# Shaping a minibinder against an ester cyclase

This site on the ester cyclase of Pedosphaera parvula poses a mixed chemical problem. A helix exposes leucine, methionine and tyrosine, while nearby strands and loops set acidic and basic side chains close together. A binder, here a helical protein of 84 residues, has to contend with both surfaces.

Target sequence: MRNGRTTLYNLMAKENATVVARWFEEVWNQGKVSTINELMAKDGLAYGLGAGPIHGPKGFLPFFQQIKSAFPDVNIKCEQFVTEGDLVATRWSATMTHGGHFLGKESTGKQVKTDGMSICRIRDGQILESWNNWDLHGVMQQLG

Starting binder: SEFKRKIKEALRRMIANGDLTPEQLRALMAMAREAVAGADDDQDNAPIREIEEQVPEPLKSVYRLIALLFLREKRERRERRERQ

Predicted structure:
């Protein structure tokens, strides 16, 4: 019994980590809006990306559009994953070129690097909650 | 796929060990298939949670894993059609 139940939990955790990996690759690296709708729960909440939580895929779209218009070539690498129960944590790094308006700065053409961490709670193959921290201060300093 | 194969192997072991009966597995698969059929491709997986409420607690993890398998199959079929 123990090995069979443990195997099921491990398979679930691996599939949950795959959801998060697909999110970063498809949404950010490939710019697929359809993946936002597929992988974020309709009642999902994303924290740490603005002044308050982002509500659902419809709420996420403006944030996504802001980042992609400012940094069309953003490329995020998930460096590690840690899973426990329905939680997936990832430490990630990103490179991007400042090619559009961002937080009061017009395009500078500068290449920037940043990093962050996200914890995601997965429900039924979708991100239900995420807690995100990224080095926005460092990005703004690099932009001058 | 390796995910599907590993799930099937784990379920067979549970049946062999007496932790799951073939009748229980059949019922869970039917429940998960109904739930996934009711789930909207655009993000509404609420039917999966609603039907889960009818599943006995010891079997809920098995039900959830089967539902994830069926969701994955549904996504794979959609992606194949979109590539045509």
């Amino acid at each position: 019994m123990r090995n069979g139940r443990t195997t099921l939990y491990n398979l679930m955790a691996k599939e949950n980590a795959t959801v998060v990996a697909r999110w970063f690759e498809e949404v950010w690296n490939q710019g697929k809006v359809s993946t936002i709708n597929e992988l974020m729960a309709k009642d999902g909440l994303a924290y740490g990306l603005g002044a308050g939580p982002i509500h659902g895929p419809k709420g996420f779209l403006p944030f996504f559009q802001q980042i992609k218009s400012a940094f069309p070539d953003v490329n995020i690498k998930c460096e590690q994953f840690v899973t426990e129960g329905d939680l997936v944590a990832t430490r990630w790094s990103a490179t991007m070129t400042h090619g559009g308006h961002f937080l009061g700065k017009e395009s500078t053409g500068k290449q920037v690097k940043t990093d962050g961490m996200s914890i995601c709670r997965i429900r039924d193959g979708q991100i239900l909650e995420s807690w995100n921290n990224w080095d926005l201060h460092g990005v703004m300093q690099q932009l001058g | 796929s390796e995910f599907k194969r590993k799930i099937k192997e784990a379920l067979r072991r549970m049946i062999a060990n007496g932790d799951l009966t073939p009748e229980q597995l059949r019922a869970l698969m039917a429940m998960a298939r109904e739930a996934v059929a009711g789930a909207d491709d655009d993000q509404d997986n609420a039917p999966i949670r609603e039907i889960e409420e009818q599943v006995p607690e010891p079997l809920k993890s098995v039900y959830r894993l089967i539902a994830l398998l069926f969701l994955r199959e549904k996504r794979e079929r959609r992606e194949r059609r979109e590539r045509q």

Structures and outcomes alike are computed, with no assay behind them. Each trial makes substitutions in the template, meaning the best design so far, and is compared with it.

## 1. R49Y

Binder R49, in helix 3, lies against target R123, bringing positive charges together. The R49Y variant is predicted to bind less strongly than the template. Its placement on the target is uncertain, so contacts cannot explain the decline.

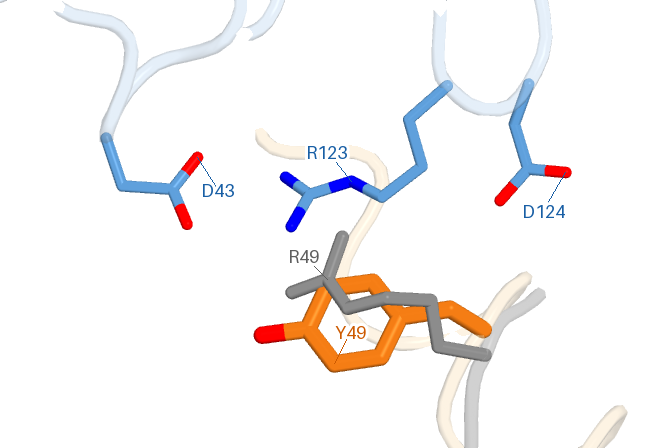
R49Y near target D43, R123 and D124, with the old side chain gray, the new one orange and target residues blue. Throughout, dashed lines are the polar contacts of just the one model drawn; the text follows the consensus of the predictions, so the two can differ.

## 2. R49D and L68S

R49D puts an acid opposite target R123, while L68S removes a helix 4 leucine that touches target M12 and D124. Modelled binding trails that of the template. No reliable arrangement emerges, and neither substitution can be blamed alone.

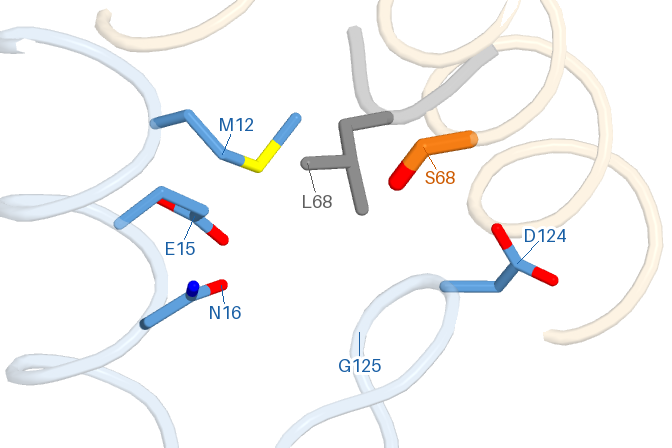
L68S with target M12, E15 and D124.

## 3. A10G and R49K

Binder A10, in helix 1, grazes target T7 and L8. It becomes glycine, while R49K keeps the positive charge beside target R123. The variant is expected to bind less tightly than the template. Its position is unresolved. Glycine may loosen the helix, or lysine may substitute poorly for arginine.

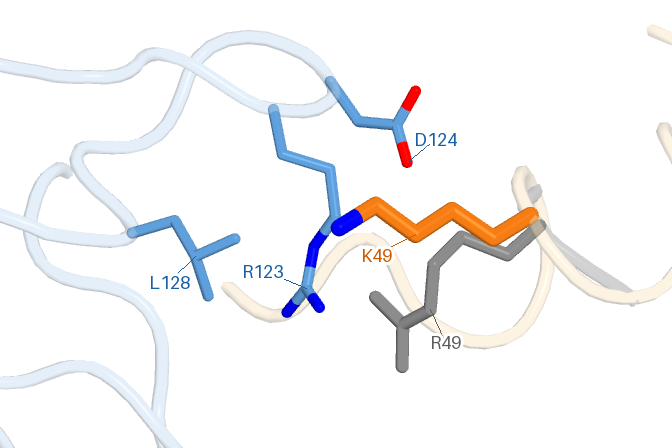
R49K laid onto the earlier design's pose, with target R123, D124 and L128.

## 4. R49E

This substitution reverses the charge facing target R123 and changes nothing else. With R49E in place, predicted binding is weaker than for the template. There are again no dependable contacts to read, but opposite charge alone appears insufficient here. The starting design remains the template.

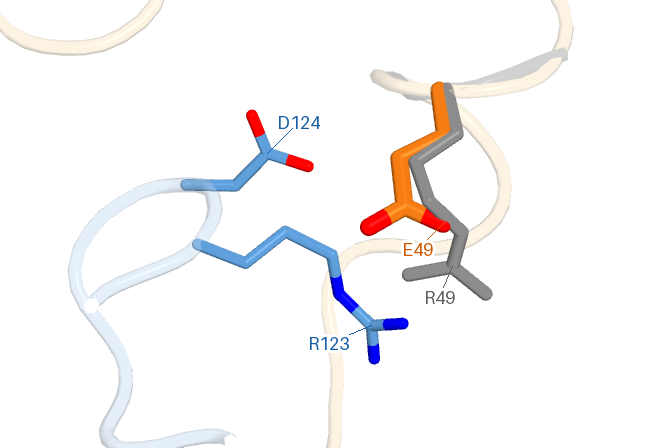
R49E laid onto the earlier design's pose, with target R123 and D124.

## 5. R33A and S61L

Binder R33, in helix 2, has no lasting target contact, and S61, in helix 4, hydrogen-bonds to target R5. The binder carrying R33A and S61L far outperforms the template in predicted binding.

L61 nestles against target L8, Y9 and M12, while A33 stays out of the interface. Covering this nonpolar patch is probably worth more than the serine's hydrogen bond, although the substitutions are not tested apart. Both enter the template.

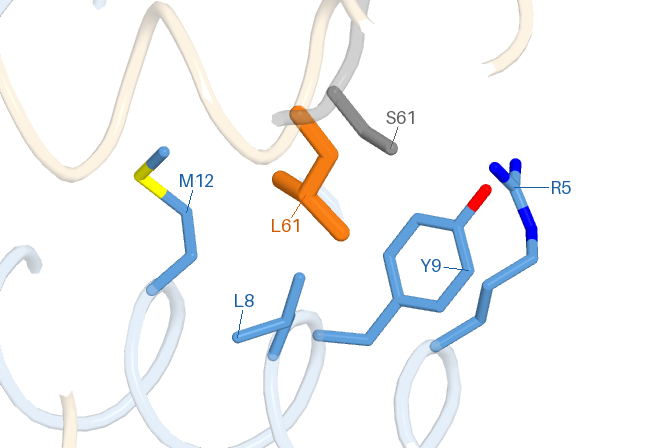
S61L with target R5, L8, Y9 and M12.

## 6. D44S and L61E

Binder loop residue D44 brushes target K42, and L61 covers target L8, Y9 and M12. The D44S/L61E variant is predicted to bind less strongly than the template.

S44 remains marginal, and E61 only skims the target helix. Binder A10 and R13 gain contacts around target T7, but R78 loses its salt bridge to target E38. The likeliest cost is putting a carboxylate, which prefers water, at a nonpolar patch.

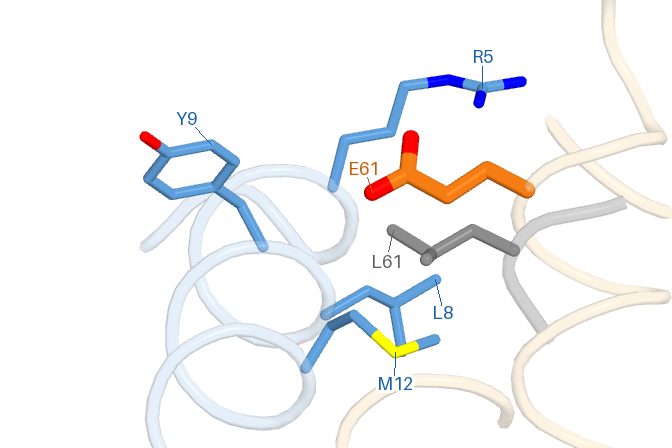
L61E with target R5, L8, Y9 and M12.

## 7. I7L and N17E

In binder helix 1, I7 only just reaches target L11, and N17 has no steady partner. Computed binding by the I7L/N17E variant far surpasses that of the template.

L7 now rests on target L11, and E17 hydrogen-bonds to the backbone of target G4. Binder F3 also settles onto target L11, and A10 onto target T7 and L8, although binder L68 leaves target M12. Leucine's different branching and the new polar anchor may both help seat helix 1. The pair is carried forward.

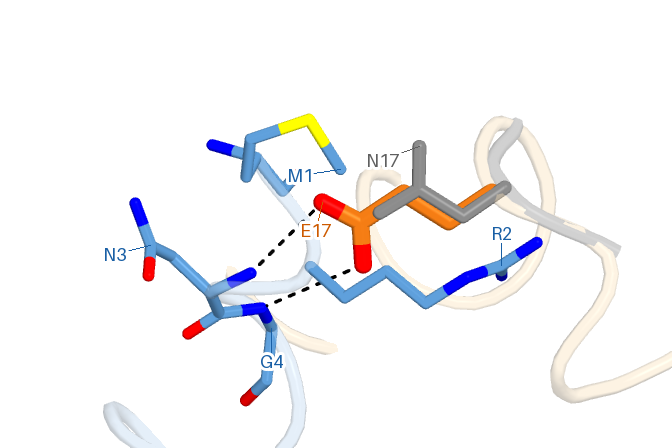
N17E with target M1, R2, N3 and G4, the old binder laid onto the new pose.

## 8. F3E

Binder F3, in helix 1, lies across target L11 and E15. The F3E variant is expected to bind less tightly than the template.

E3 makes only glancing contact, and binder E17 loses its hydrogen bond. Glutamate probably covers the target's leucine poorly, and it brings negative charge near target E15.

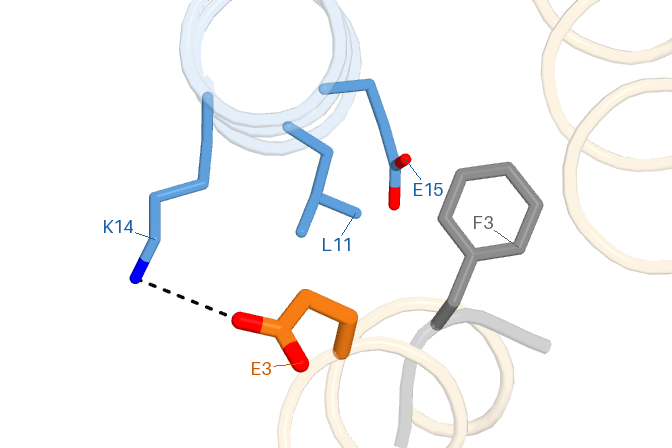
F3E with target L11, K14 and E15.

## 9. M14Q and V62D

Binder M14, in helix 1, sits against target G4, R5 and L8, while V62, in helix 4, lightly touches that same leucine. With M14Q and V62D in place, modelled binding is weaker than for the template.

Neither new side chain engages closely, and binder A10 and E17 lose their contacts. Polar groups seem ill suited to the surroundings of target L8, though either substitution could be responsible.

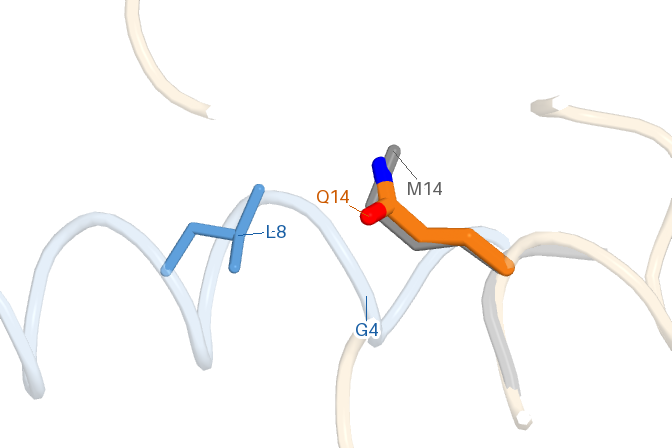
M14Q with target G4 and L8, the old binder laid onto the new pose.

## 10. E17Y and I48H

Binder E17 bonds to the backbone of target G4, and I48, in helix 3, leans on target D124. The binder carrying E17Y and I48H underperforms the template in predicted binding.

Y17 trades the hydrogen bond for contact with target M1, and H48 finds no stable partner. Binder N45 also loses its bond to the backbone of target D124. Losses in either region could explain the decline.

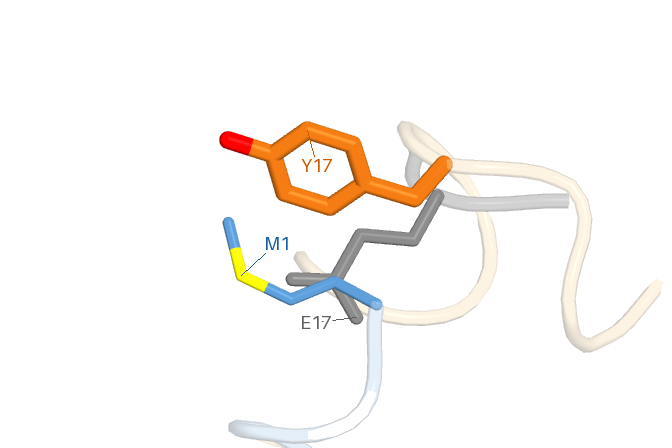
E17Y with target M1, the old binder laid onto the new pose.

## 11. R64S

Binder R64, in helix 4, presses against target R123 despite their shared charge. The R64S variant is predicted to bind far less strongly than the template.

S64 merely grazes target M12, and binder R49 loses both a salt bridge to target D43 and contact with target L128. Arginine's long side chain probably supplies packing that outweighs the repulsion, and it may help position R49.

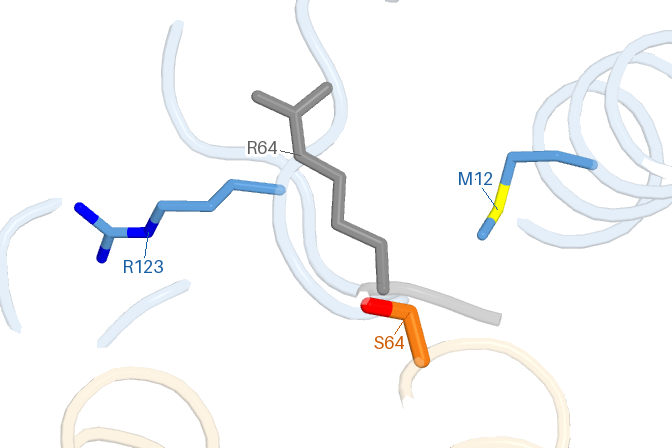
R64S with target M12 and R123.

## 12. R13D

Binder R13, in helix 1, skirts target N3, G4 and T7. Computed binding by the R13D variant surpasses that of the template.

D13 only brushes target R2 and G4, while binder N45 gains contact with target D124. These small changes explain little, but an acid may suit the target's arginine-bearing amino terminus better than another base does. R13D joins the template.

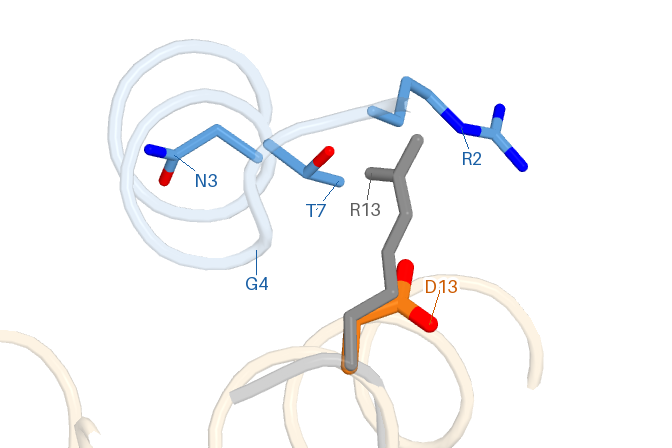
R13D with target R2, N3, G4 and T7.

## 13. Q43G and N45H

In the binder loop, Q43 touches target E38 and hydrogen-bonds through its own backbone to target Q126. Binder N45 bonds to target Q126 and the D124 backbone. The Q43G/N45H variant is expected to bind about as well as the template, which is retained.

G43 and H45 preserve these hydrogen bonds, which probably explains the tolerance.

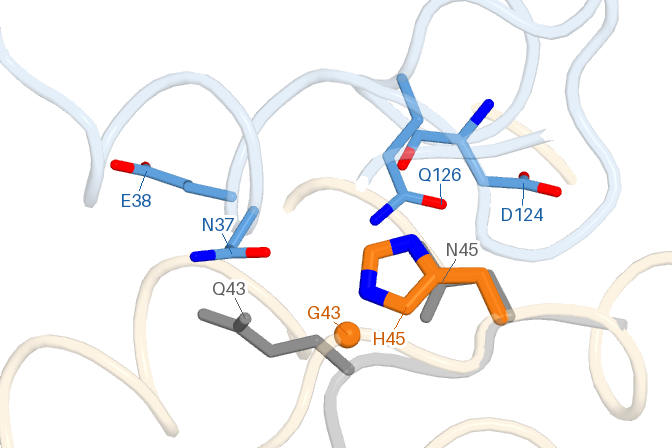
N45H and Q43G with target N37, E38, D124 and Q126.

## 14. A67V

Binder A67, in helix 4, scarcely reaches target D124. With A67V in place, predicted binding is about the same as for the template.

V67 meets target D124 and binder E17 adds contacts with target R2 and N3, but binder N45 no longer sits as snugly against D124. The changes may offset one another, and the template keeps alanine.

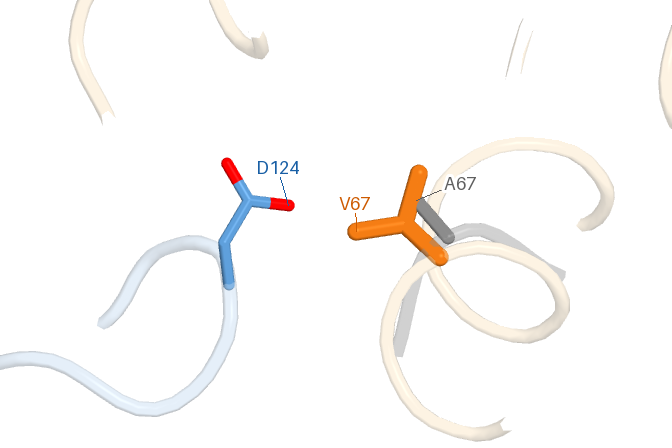
A67V with target D124.

## 15. R49Y and L71V

In the current template, R49 forms a salt bridge with target D43 and lies against target R123 and L128. Binder L71, in helix 4, rests on target D124. The binder carrying R49Y and L71V falls far below the template in modelled binding.

Y49 touches target R123 and D124 but cannot form the salt bridge, and the shorter V71 loses hold of the target. Binder R64 also loses its packing against target R123. Since R49Y alone is unfavorable in trial 1, it probably contributes here, while the share due to L71V is unknown.

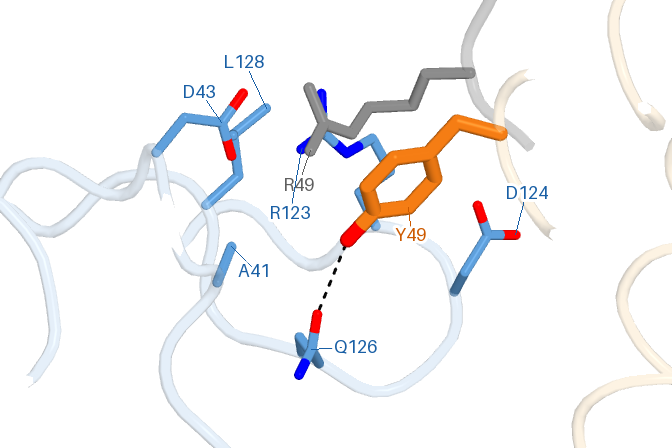
R49Y with target D43, R123, D124 and L128.

## 16. D42G and Q43G

Binder loop residue D42 brushes target K42, while Q43 contacts target E38 and Q126. The D42G/Q43G variant is predicted to bind about as strongly as the template, which stays unchanged.

G42 grazes target N37, and G43 keeps the backbone bond to target Q126. Both original side chains appear dispensable.

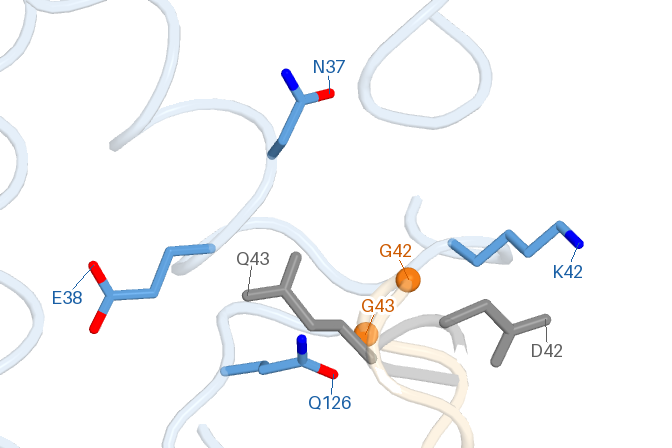
Q43G and D42G with target N37, E38, K42 and Q126.

## 17. Q43G and A67V

This pairing removes the binder side chain beside target E38 and enlarges one at the edge of target D124. Computed binding resembles that of the template, and neither substitution is kept.

G43 retains its backbone bond, and binder V67 and L68 gain contact with target D124 while N45 loses some. As in trial 14, extra packing here seems to bring no net benefit.

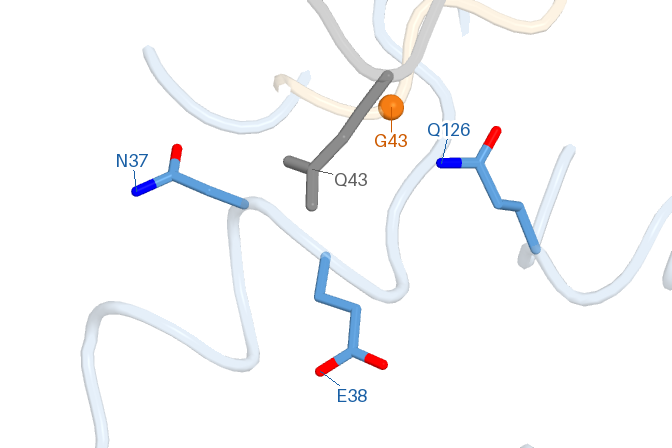
Q43G with target N37, E38 and Q126.

## What this target wants from a binder

The best design is the template from trial 12, carrying I7L, R13D, N17E, R33A and S61L. Its predicted binding is far stronger than that of the start, and its interface is modelled with confidence.

Final binder: SEFKRKLKEALRDMIAEGDLTPEQLRALMAMAAEAVAGADDDQDNAPIREIEEQVPEPLKLVYRLIALLFLREKRERRERRERQ

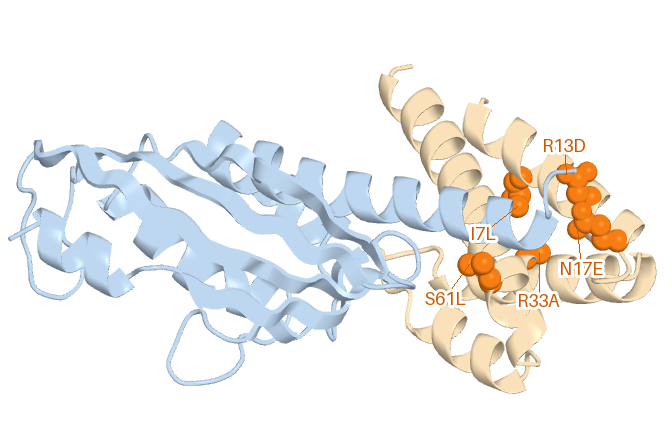
The whole final complex, with the target pale blue, the binder pale orange and side chains that differ from the start as orange spheres.

The predictions favor nonpolar cover for target L8, Y9, L11 and M12, supplied by binder F3, M14, L61 and L65, with L7 and A10 alongside. Near the target's amino terminus they favor acids: aspartate at binder position 13 and, on evidence from paired substitutions, glutamate at 17.

Around target R123, they favor arginine at binder positions 49 and 64 despite the like charges, with R49 reaching target D43. Binder I48 and L71 contact target D124, and variants replacing them fare worse, though neither is changed alone. The binder loop tolerates different side chains at 42, 43 and 45 in variants that preserve its hydrogen bonds.

The predictions argue against putting acids on the nonpolar patch, and against replacing a well-packed arginine merely because another positive charge lies nearby.